# Fitting an antibody to a nematode lipocalin

A cysteine ends the chain of our target, a lipocalin from Ascaridoidea, and lies in the modelled antibody site alongside strands rich in arginine and lysine. None of these binders has been made or tested, so every structure and binding effect is a prediction.

Target sequence: MRMLLASIICLMMVLESSSPCKIMLTIISKTVNPFLFQAIVPAIRVKTAITEFVYKEQTRVTVVEGMKCHEKRWILKTWKKLGSQWVAAKERRMKLDGNGRLNITVFDNYVPILYSRMGIVCSFGPC

Starting antibody Fv: VH: EVQLQQSGAELVKAGASVKLSCPASGLTLTNNVAHWVKQRPEQGLEWIGRIVFSRGYTKFDPKFQGKATITADTSSNTAYLQLSSLTSEDTAVYYCARVDGNDLVYWGQGTTLTVSS VL: DIQMTQSSSSFSVSLGDRVTITCKATEDVSYNLAWYQQKPGSAPRLLISGAETLHTGVPSRFSGSGSGKDYTLSITSLQTEDVATYYCQQTFSSSRTFGGGTKLEIK

Co-folded model of the target and the binder:
């Protein structure tokens, strides 16, 4: 009992100090051009659904949840429409972690831009 | 409206220490991060380090390790830069800046530090 | 740490010119690059976020481009108020290194 309880307490303390991550991603189109967006979070082996945006100010929300999300850089990907096909546009890697909200905007250049955030920490990357 | 009003100019003897302050007003962001930047006369910008207010986490450029200390007071929304063992190489303007999104959007006016022998 | 090199420390330019300022990183910074303008006696001003995105209130004659290790700030139809020093900064790593700066001077 005591060793098992101590092991559980030690594990819980490690998890609490290990930076739990729950981030509500809001992706906002600032372009009339169609694009696709996906966030990949390698540290927790998560890929968000590839989401289509077809008009300006269109908004999509998704949630990323796990532990130590910053341990590997997130990969933010966009695709642009060329004729009838989707082709790779931009890929931006950055460290993100925390518990809160993150707004990402995409303009005509297709580069994902951190527009605003609450509760997002950048322990090992850009902030 | 965001304003960063840095402390006034300092004239300090070599070997001493100095603590510069950067109170901010109008900033309602819960994820406060303050950066410090050095600029020697007629020289470029040098990133010193930053602090995350909520946890007190700091990160420094390696060449400022042991020279610079960055602290913060969340209740007064103030960041501080302390420089130790001052030399003529520390004579510079020191800027504080606050992040919006991912980049340094809000800047203080700079504090001129002059180190005399 | 990532080192940032701006190939020219100064340019002599004429009003109305197209000016191109380059910035090279020692490793791929994946669009995590900002551009700043600084006039004498003033704090720096953010111009470009994410290598290519114009910050609010910055004139449209400014633009950014590049990828990987190589980035460019361009000014079309140079104005007198654009005479300043320009710095790139990588924001990819936690040590946010500035370039050495490029000063524009009127001929």
């Amino acid at each position: 009992m005591r060793m098992l309880l101590a092991s559980i307490i030690c594990l819980m303390m490690v998890l609490e100090s290990s930076s739990p991550c729950k981030i509500m991603l809001t992706i906002i189109s600032k372009t009339v051009n169609p694009f696709l967006f996906q966030a990949i979070v390698p540290a927790i082996r998560v890929k968000t659904a590839i989401t289509e945006f077809v008009y300006k100010e269109q908004t999509r929300v998704t949630v990323v949840e796990g532990m130590k999300c910053h341990e590997k850089r997130w990969i933010l990907k966009t695709w642009k429409k060329l004729g009838s096909q989707w082709v790779a546009a931009k890929e931006r890697r950055m460290k993100l972690d925390g518990n809160g909200r993150l707004n990402i905007t995409v303009f005509d250049n297709y580069v994902p831009i951190l527009y605003s955030r609450m509760g997002i920490v950048c322990s090992f990357g850009p902030c | 409206e965001v304003q960063l009003q840095q402390s006034g100019a300092e004239l300090v003897k070599a070997g001493a220490s100095v603590k510069l302050s950067c109170p901010a007003s109008g900033l309602t962001l819960t994820n406060n991060v303050a950066h410090w930047v050095k600029q020697r006369p007629e020289q470029g910008l040098e990133w010193i380090g930053r602090i995350v207010f909520s946890r007190g986490y700091t990160k420094f450029d390696p060449k400022f390790q042991g020279k610079a200390t960055i602290t913060a007071d969340t209740s007064s929304n103030t960041a501080y830069l302390q420089l130790s063992s001052l030399t003529s190489e520390d004579t510079a303007v020191y800027y504080c800046a606050r992040v919006d999104g991912n980049d340094l959007v809000y800047w203080g006016q700079g504090t001129t530090l002059t180190v005399s022998s | 740490d990532i080192q940032m090199t701006q190939s020219s420390s100064s340019f002599s330019v004429s009003l109305g010119d197209r000016v191109t300022i380059t910035c090279k990183a020692t490793e791929d910074v994946s669009y995590n690059l900002a551009w700043y303008q600084q006039k004498p006696g003033s704090a720096p001003r953010l111009l470009i976020s994410g290598a290519e995105t114009l910050h609010t209130g910055v004139p449209s004659r400014f633009s950014g481009s590049g990828s990987g290790k190589d980035y460019t700030l361009s000014i079309t139809s140079l104005q007198t108020e654009d005479v300043a020093t320009y710095y790139c900064q990588q924001t990819f790593s936690s040590s946010r290194t500035f370039g050495g700066g490029t000063k524009l001077e009127i001929k």

HC and LC mark the binder's heavy and light chains, each numbered sequentially; unmarked residues belong to the target. Each variant is built on and compared with the reference, the best design so far.

## CDR-L1 and the surrounding loops

Problem: HC Thr30 grazes Met118, LC Tyr31 rests on Lys90, Arg92 and Val111, LC Gly50 skims Arg92, and LC Arg96 hydrogen-bonds to the Cys127 backbone. What follows from HC T30V with LC Y31F, G50R and R96Y?

Solution: The variant is expected to be a weaker binder. It docks elsewhere, with LC Phe31 on Met24, Val61 and Val63. An arginine replacing glycine beside Arg92 may bring crowding and repulsion.

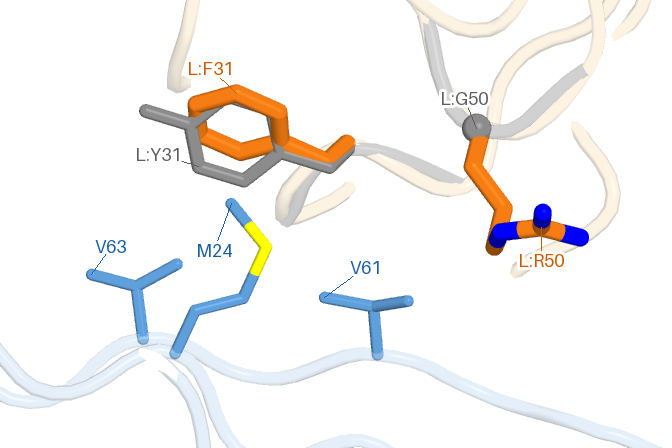
LC Y31F and G50R near Met24, Val61 and Val63, with old side chains gray, new ones orange and target residues blue. In every panel, a dashed line is a polar contact in that particular model; the text counts only contacts that most of the models share.

Problem: HC Ser54 has no steady contact, while LC Tyr31 covers Lys90, Arg92 and Val111. What about HC S54R with LC Y31L?

Solution: A stronger binder is expected, and it becomes the reference. LC Leu31 keeps all three partners and HC Arg54 finds no steady one, so contacts do not explain the gain.

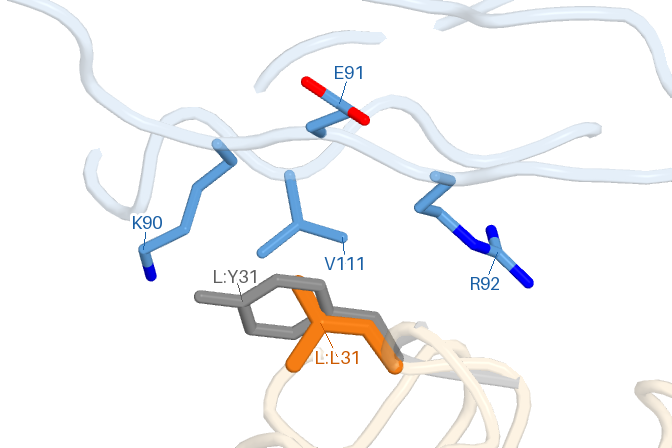
LC Y31L beside Lys90, Arg92 and Val111.

Problem: HC Thr30 rests on Met118, LC Leu31 holds that same patch, LC Asn32 hydrogen-bonds to Arg92 and the Arg93 backbone, and LC Ser93 brushes Arg73. How does HC T30L with LC L31M, N32E and S93I fare?

Solution: It is expected to be a much weaker binder, with no reliable docking. Glutamate complements arginine's charge but cannot donate hydrogen bonds as asparagine does, one possible cause.

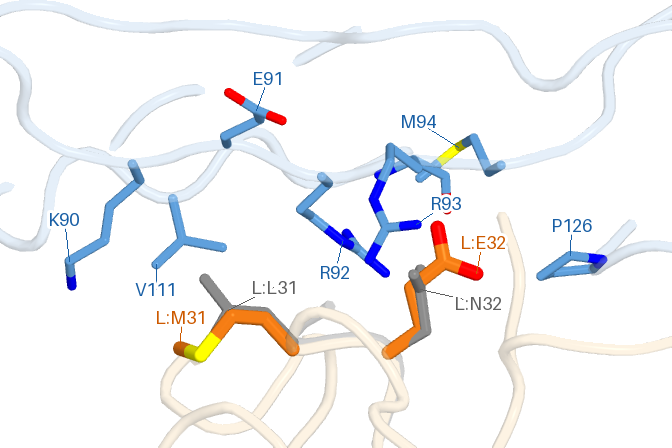
LC N32E and L31M overlaid near Lys90, Arg92 and Arg93.

Problem: LC Ser30 hydrogen-bonds to the Glu91 and Arg93 backbone. HC Thr30 touches Met118, while HC Asn31 and framework LC Ser49 graze Arg117 and Ile113, respectively. What do HC T30S and N31D do with LC S30K and S49T?

Solution: We expect a far weaker binder. The antibody moves, putting HC Asp31 against Tyr55 and Lys56. Lysine probably fits poorly where a small hydroxyl sat beside Arg93.

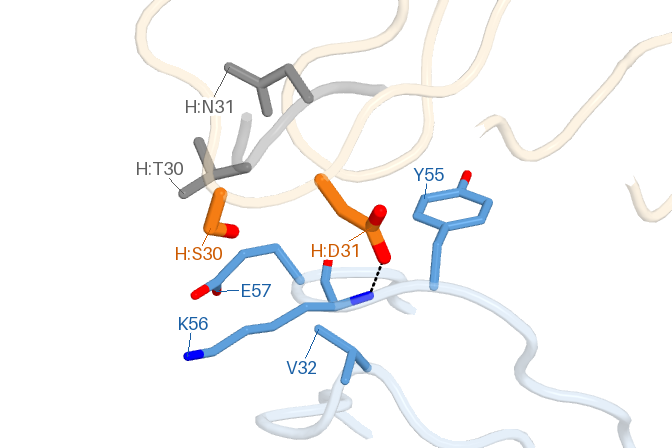
HC N31D and T30S near Tyr55, Lys56 and Glu57.

Problem: HC Arg55 has no steady partner, and HC Gly101 bonds through its backbone to Arg117. LC Ser30 grips the strand, and LC Thr53 touches Phe107 and Ile113 while bonding to Asn109. What of HC R55G and G101K with LC S30T and T53I?

Solution: This is expected to be a much weaker binder. In a different pose, LC Thr30 meets Thr62. Placing lysine near Arg117 and removing the hydroxyl that reaches Asn109 could both contribute.

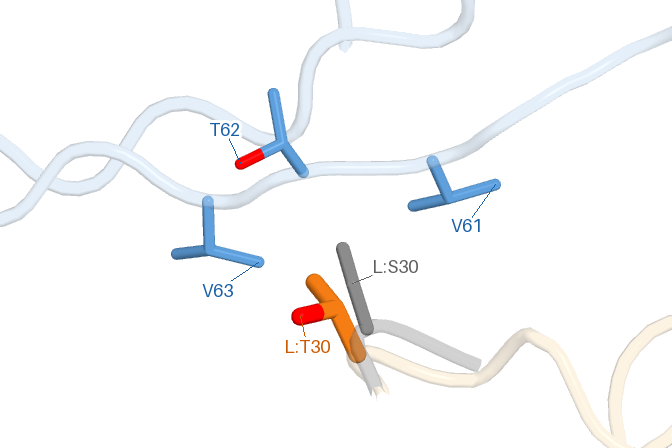
LC S30T near Val61, Thr62 and Val63.

Problem: LC Leu31 and LC Gly50 lie by Arg92, LC Glu52 forms a salt bridge with Lys90, and LC Ser94 touches Phe124. What happens with LC L31I, G50V, E52S and S94R?

Solution: A far weaker binder is expected, and no dependable pose emerges. Trading away an acid while adding arginine likely suits this basic surface badly.

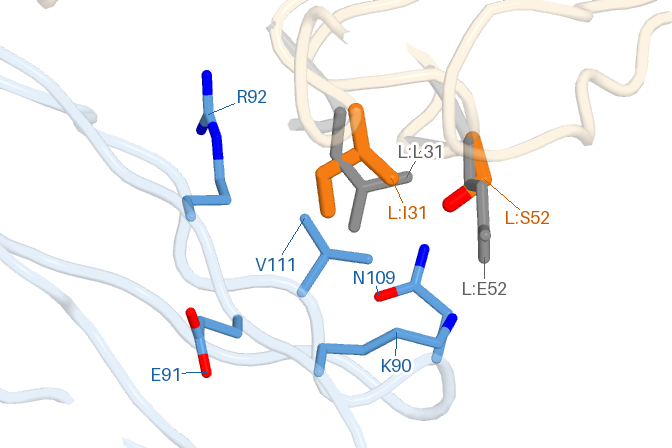
LC L31I and E52S overlaid near Lys90, Arg92 and Val111.

## CDR-H2 and the light-chain contacts

Problem: HC Arg54 has no lasting contact. Does HC R54Q alone matter?

Solution: It does: the variant is expected to be a weaker binder. HC Gln54 merely brushes Val121. This suggests the arginine contributed to the earlier gain, though contacts do not show how.

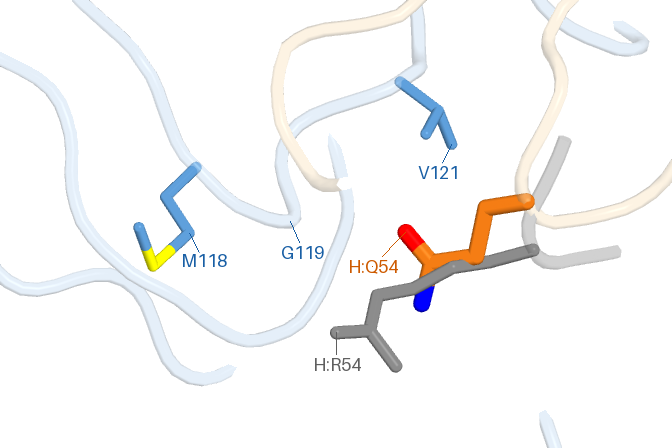
HC R54Q near Met118, Gly119 and Val121.

Problem: LC Asn32 bonds to Arg92, LC Glu52 pairs with Lys90, LC Thr91 grazes Pro126, and LC Ser94 meets Phe124. How do LC N32F, E52H, T91V and S94L fare together?

Solution: The expectation is a much weaker binder, without a trustworthy pose. Greasier side chains probably cannot repay the lost hydrogen bonds and salt bridge.

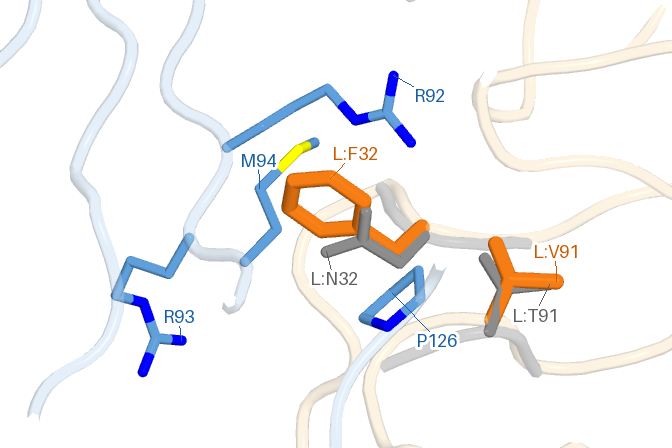
LC N32F and T91V overlaid near Arg92, Arg93 and Pro126.

Problem: HC Thr30 touches Met118, LC Thr53 sits among Phe107, Asn109 and Ile113, and HC Lys59 and LC Ser94 border Phe124. What about HC T30E and K59Y with LC T53Y and S94E?

Solution: This variant is expected to be a far weaker binder, and its placement is uncertain. Tyrosine may overfill threonine's niche, though any of the four substitutions could be responsible.

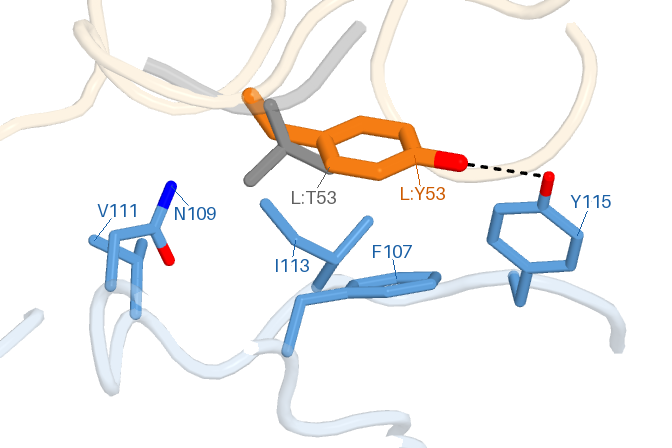
LC T53Y near Phe107, Asn109 and Ile113.

## CDR-H3 and its neighbours

Problem: HC Asn102 touches Leu114 and hydrogen-bonds to the Cys127 backbone. What does HC N102W do?

Solution: It yields what is expected to be a stronger binder, our new reference. The indole spreads across Met94, Leu96, Leu114, Ser123 and Phe124. Burying this largely hydrophobic surface apparently outweighs the lost hydrogen bond.

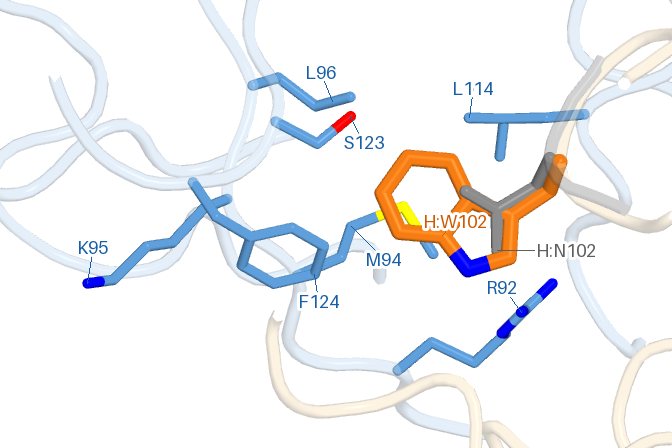
HC N102W among Met94, Leu96, Leu114 and Phe124.

Problem: LC Ser30 bonds to the Glu91 and Arg93 backbone, and LC Leu31 lies on Lys90, Arg92 and Val111. What comes of LC S30G with L31F?

Solution: We expect a much weaker binder, with no convincing pose. Glycine removes the anchoring hydroxyl and loosens the loop, a plausible cause, although the phenylalanine may also contribute.

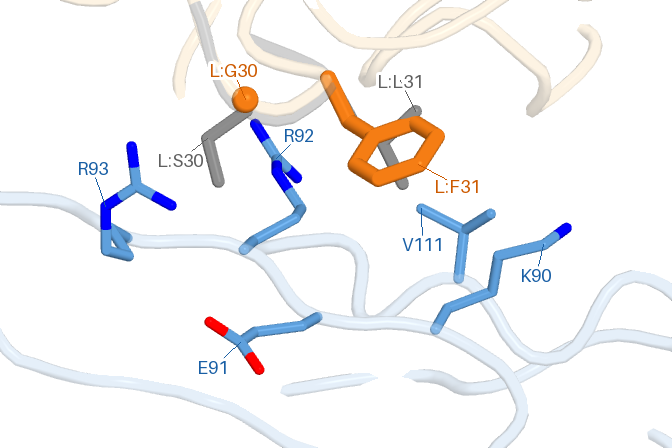
LC L31F and S30G overlaid near Glu91, Arg92 and Arg93.

Problem: HC Arg50 skims Phe124 and Cys127, and HC Tyr57 rests on Pro126. LC Leu31 covers its usual patch, and LC Phe92 lies against Arg73 and Arg93. What about HC R50P and Y57I with LC L31Y and F92Y?

Solution: The result is expected to be a stronger binder, and all four substitutions carry forward. HC Pro50, HC Val52 and HC Ile57 enclose Pro126, while HC Trp102 reaches Cys122 and Cys127. LC Tyr31 keeps the same partners, and LC Tyr92 adds a hydrogen bond to Arg73. Snugger packing and the new bond may both help.

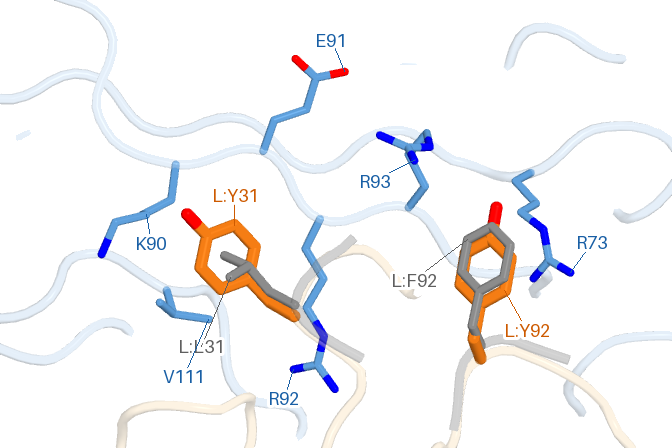
LC L31Y and F92Y beside Arg73, Lys90, Arg92 and Arg93.

Problem: HC Val52 touches Pro126, and LC Ser30 bonds to the strand backbone. How does HC V52A with LC S30Y compare?

Solution: A weaker binder is expected. HC Ala52 still meets Pro126, but LC Tyr30 only leans on Arg93. The bonds to the backbone vanish, as does the salt bridge from LC Asp28 to Arg93, probably explaining the decline.

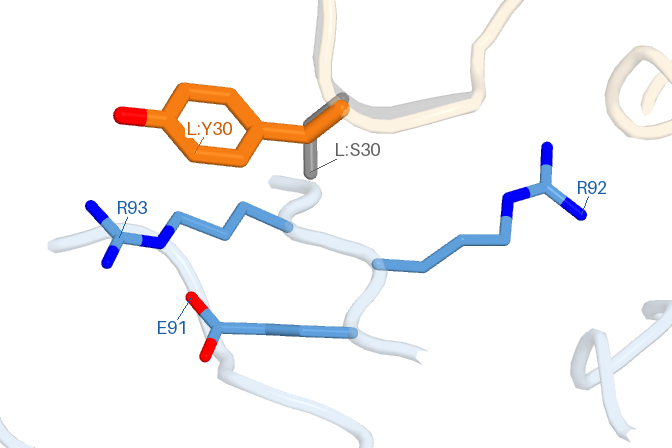
LC S30Y beside Glu91, Arg92 and Arg93.

Problem: HC Asp100 grazes Tyr115, and HC Trp102 covers Met94, Leu96, Leu114 and two cysteines. What do HC D100K and W102D do?

Solution: The variant is expected to be a comparable binder, so the reference stays. HC Lys100 still only grazes Tyr115. HC Asp102 keeps the backbone bond to Leu114 and forms a salt bridge with Arg92, which may offset the lost packing.

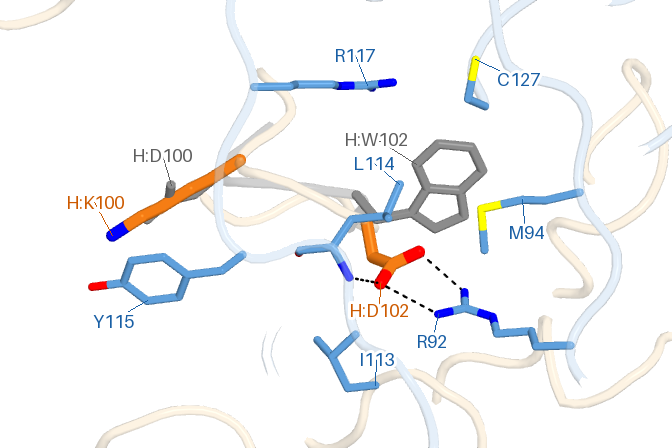
HC W102D and D100K near Arg92, Leu114 and Tyr115.

Problem: HC Gly101 bonds through its backbone to Tyr115 and Arg117. LC Tyr31 and LC Glu52 meet Lys90, and LC Tyr92 bonds to Arg73. What follows from HC G101D with LC Y31H, E52D and Y92L?

Solution: It is expected to be a far weaker binder, lacking a settled pose. The shorter acid may miss Lys90, and leucine has no hydroxyl for Arg73.

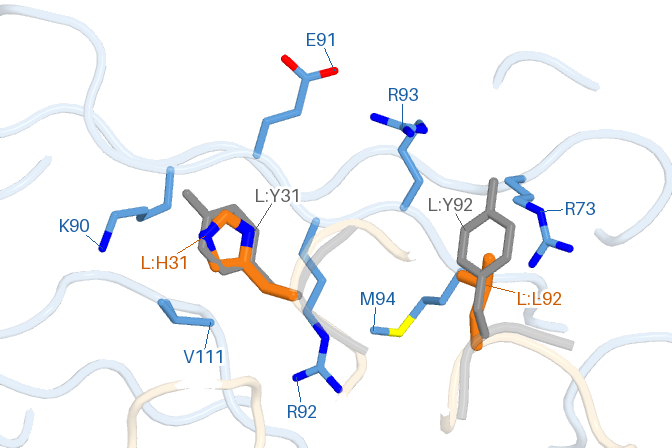
LC Y92L and Y31H overlaid near Arg73, Lys90 and Arg93.

Problem: HC Val99 skims Arg117 and Cys127, and HC Gly101 pairs with the Tyr115 backbone. What about HC V99M with G101I?

Solution: We expect an about equally strong binder, and the reference is unchanged. HC Met99 meets Cys127 and HC Ile101 lies along Leu114 to Arg117. However, the Tyr115 bond disappears and HC Trp102 leaves Leu96, so gains and losses seem to cancel.

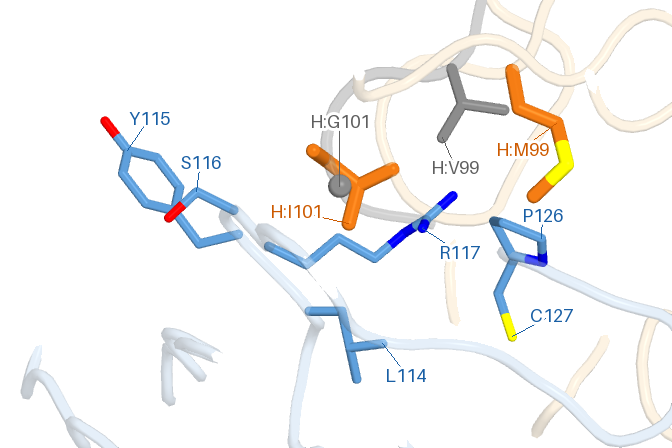
HC G101I and V99M near Tyr115, Arg117 and Cys127.

Problem: HC Trp102 covers the Leu114 patch, LC Glu52 pairs with Lys90, LC Thr91 brushes Arg92, and LC Tyr92 holds Arg73. How does HC W102D fare with LC E52S, T91Y and Y92Q?

Solution: A much weaker binder is expected. The antibody relocates, and HC Asp102 pairs with Arg60. Since that aspartate was tolerated earlier, the light-chain substitutions are the likelier cause.

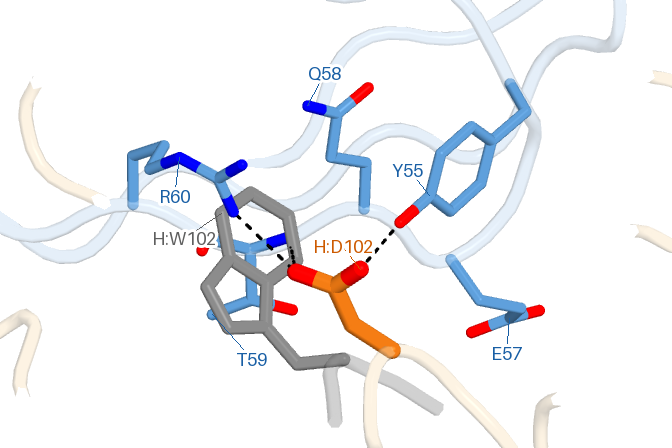
HC W102D near Tyr55, Gln58 and Arg60.

## The whole interface

The best design carries HC R50P, S54R, Y57I and N102W with LC F92Y. It has a confidently modelled interface and is expected to be a far stronger binder than the starting antibody.

Final sequence: VH: EVQLQQSGAELVKAGASVKLSCPASGLTLTNNVAHWVKQRPEQGLEWIGPIVFRRGITKFDPKFQGKATITADTSSNTAYLQLSSLTSEDTAVYYCARVDGWDLVYWGQGTTLTVSS VL: DIQMTQSSSSFSVSLGDRVTITCKATEDVSYNLAWYQQKPGSAPRLLISGAETLHTGVPSRFSGSGSGKDYTLSITSLQTEDVATYYCQQTYSSSRTFGGGTKLEIK

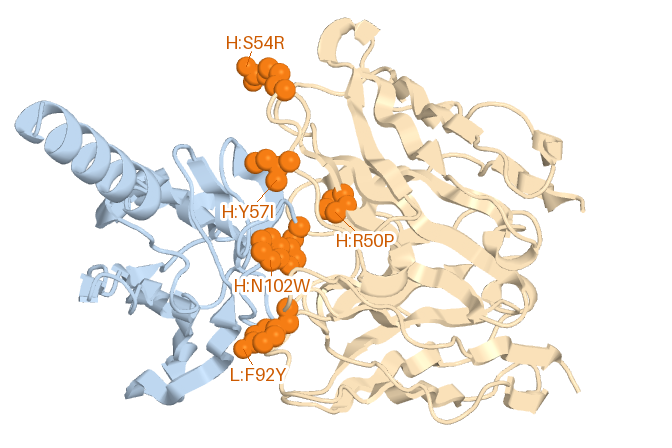
The final complex, with the target pale blue, the binder pale orange and side chains that differ from the start as orange spheres.

Along the basic strand from Lys90 to Arg93, the predictions favor precise polar partners: LC Asp28, LC Ser30, LC Asn32 and LC Glu52. Tyrosine or leucine serves at LC 31, LC Thr53 fits beside Asn109, and LC Tyr92 bonds to Arg73.

On the heavy chain, they favor tryptophan at HC 102 over Met94, Leu96 and Leu114, with aspartate roughly equivalent when accompanied by HC Lys100. Compact nonpolar residues at HC 50, 52 and 57 suit Pro126, and HC Arg54 is preferred to glutamine for reasons that remain unclear.

The predictions argue against replacing LC Ser30, LC Asn32, LC Glu52 or LC Thr53, or crowding LC Gly50. Each was changed only in combination, so the individual costs are inferred, but every such variant is expected to be a weaker binder.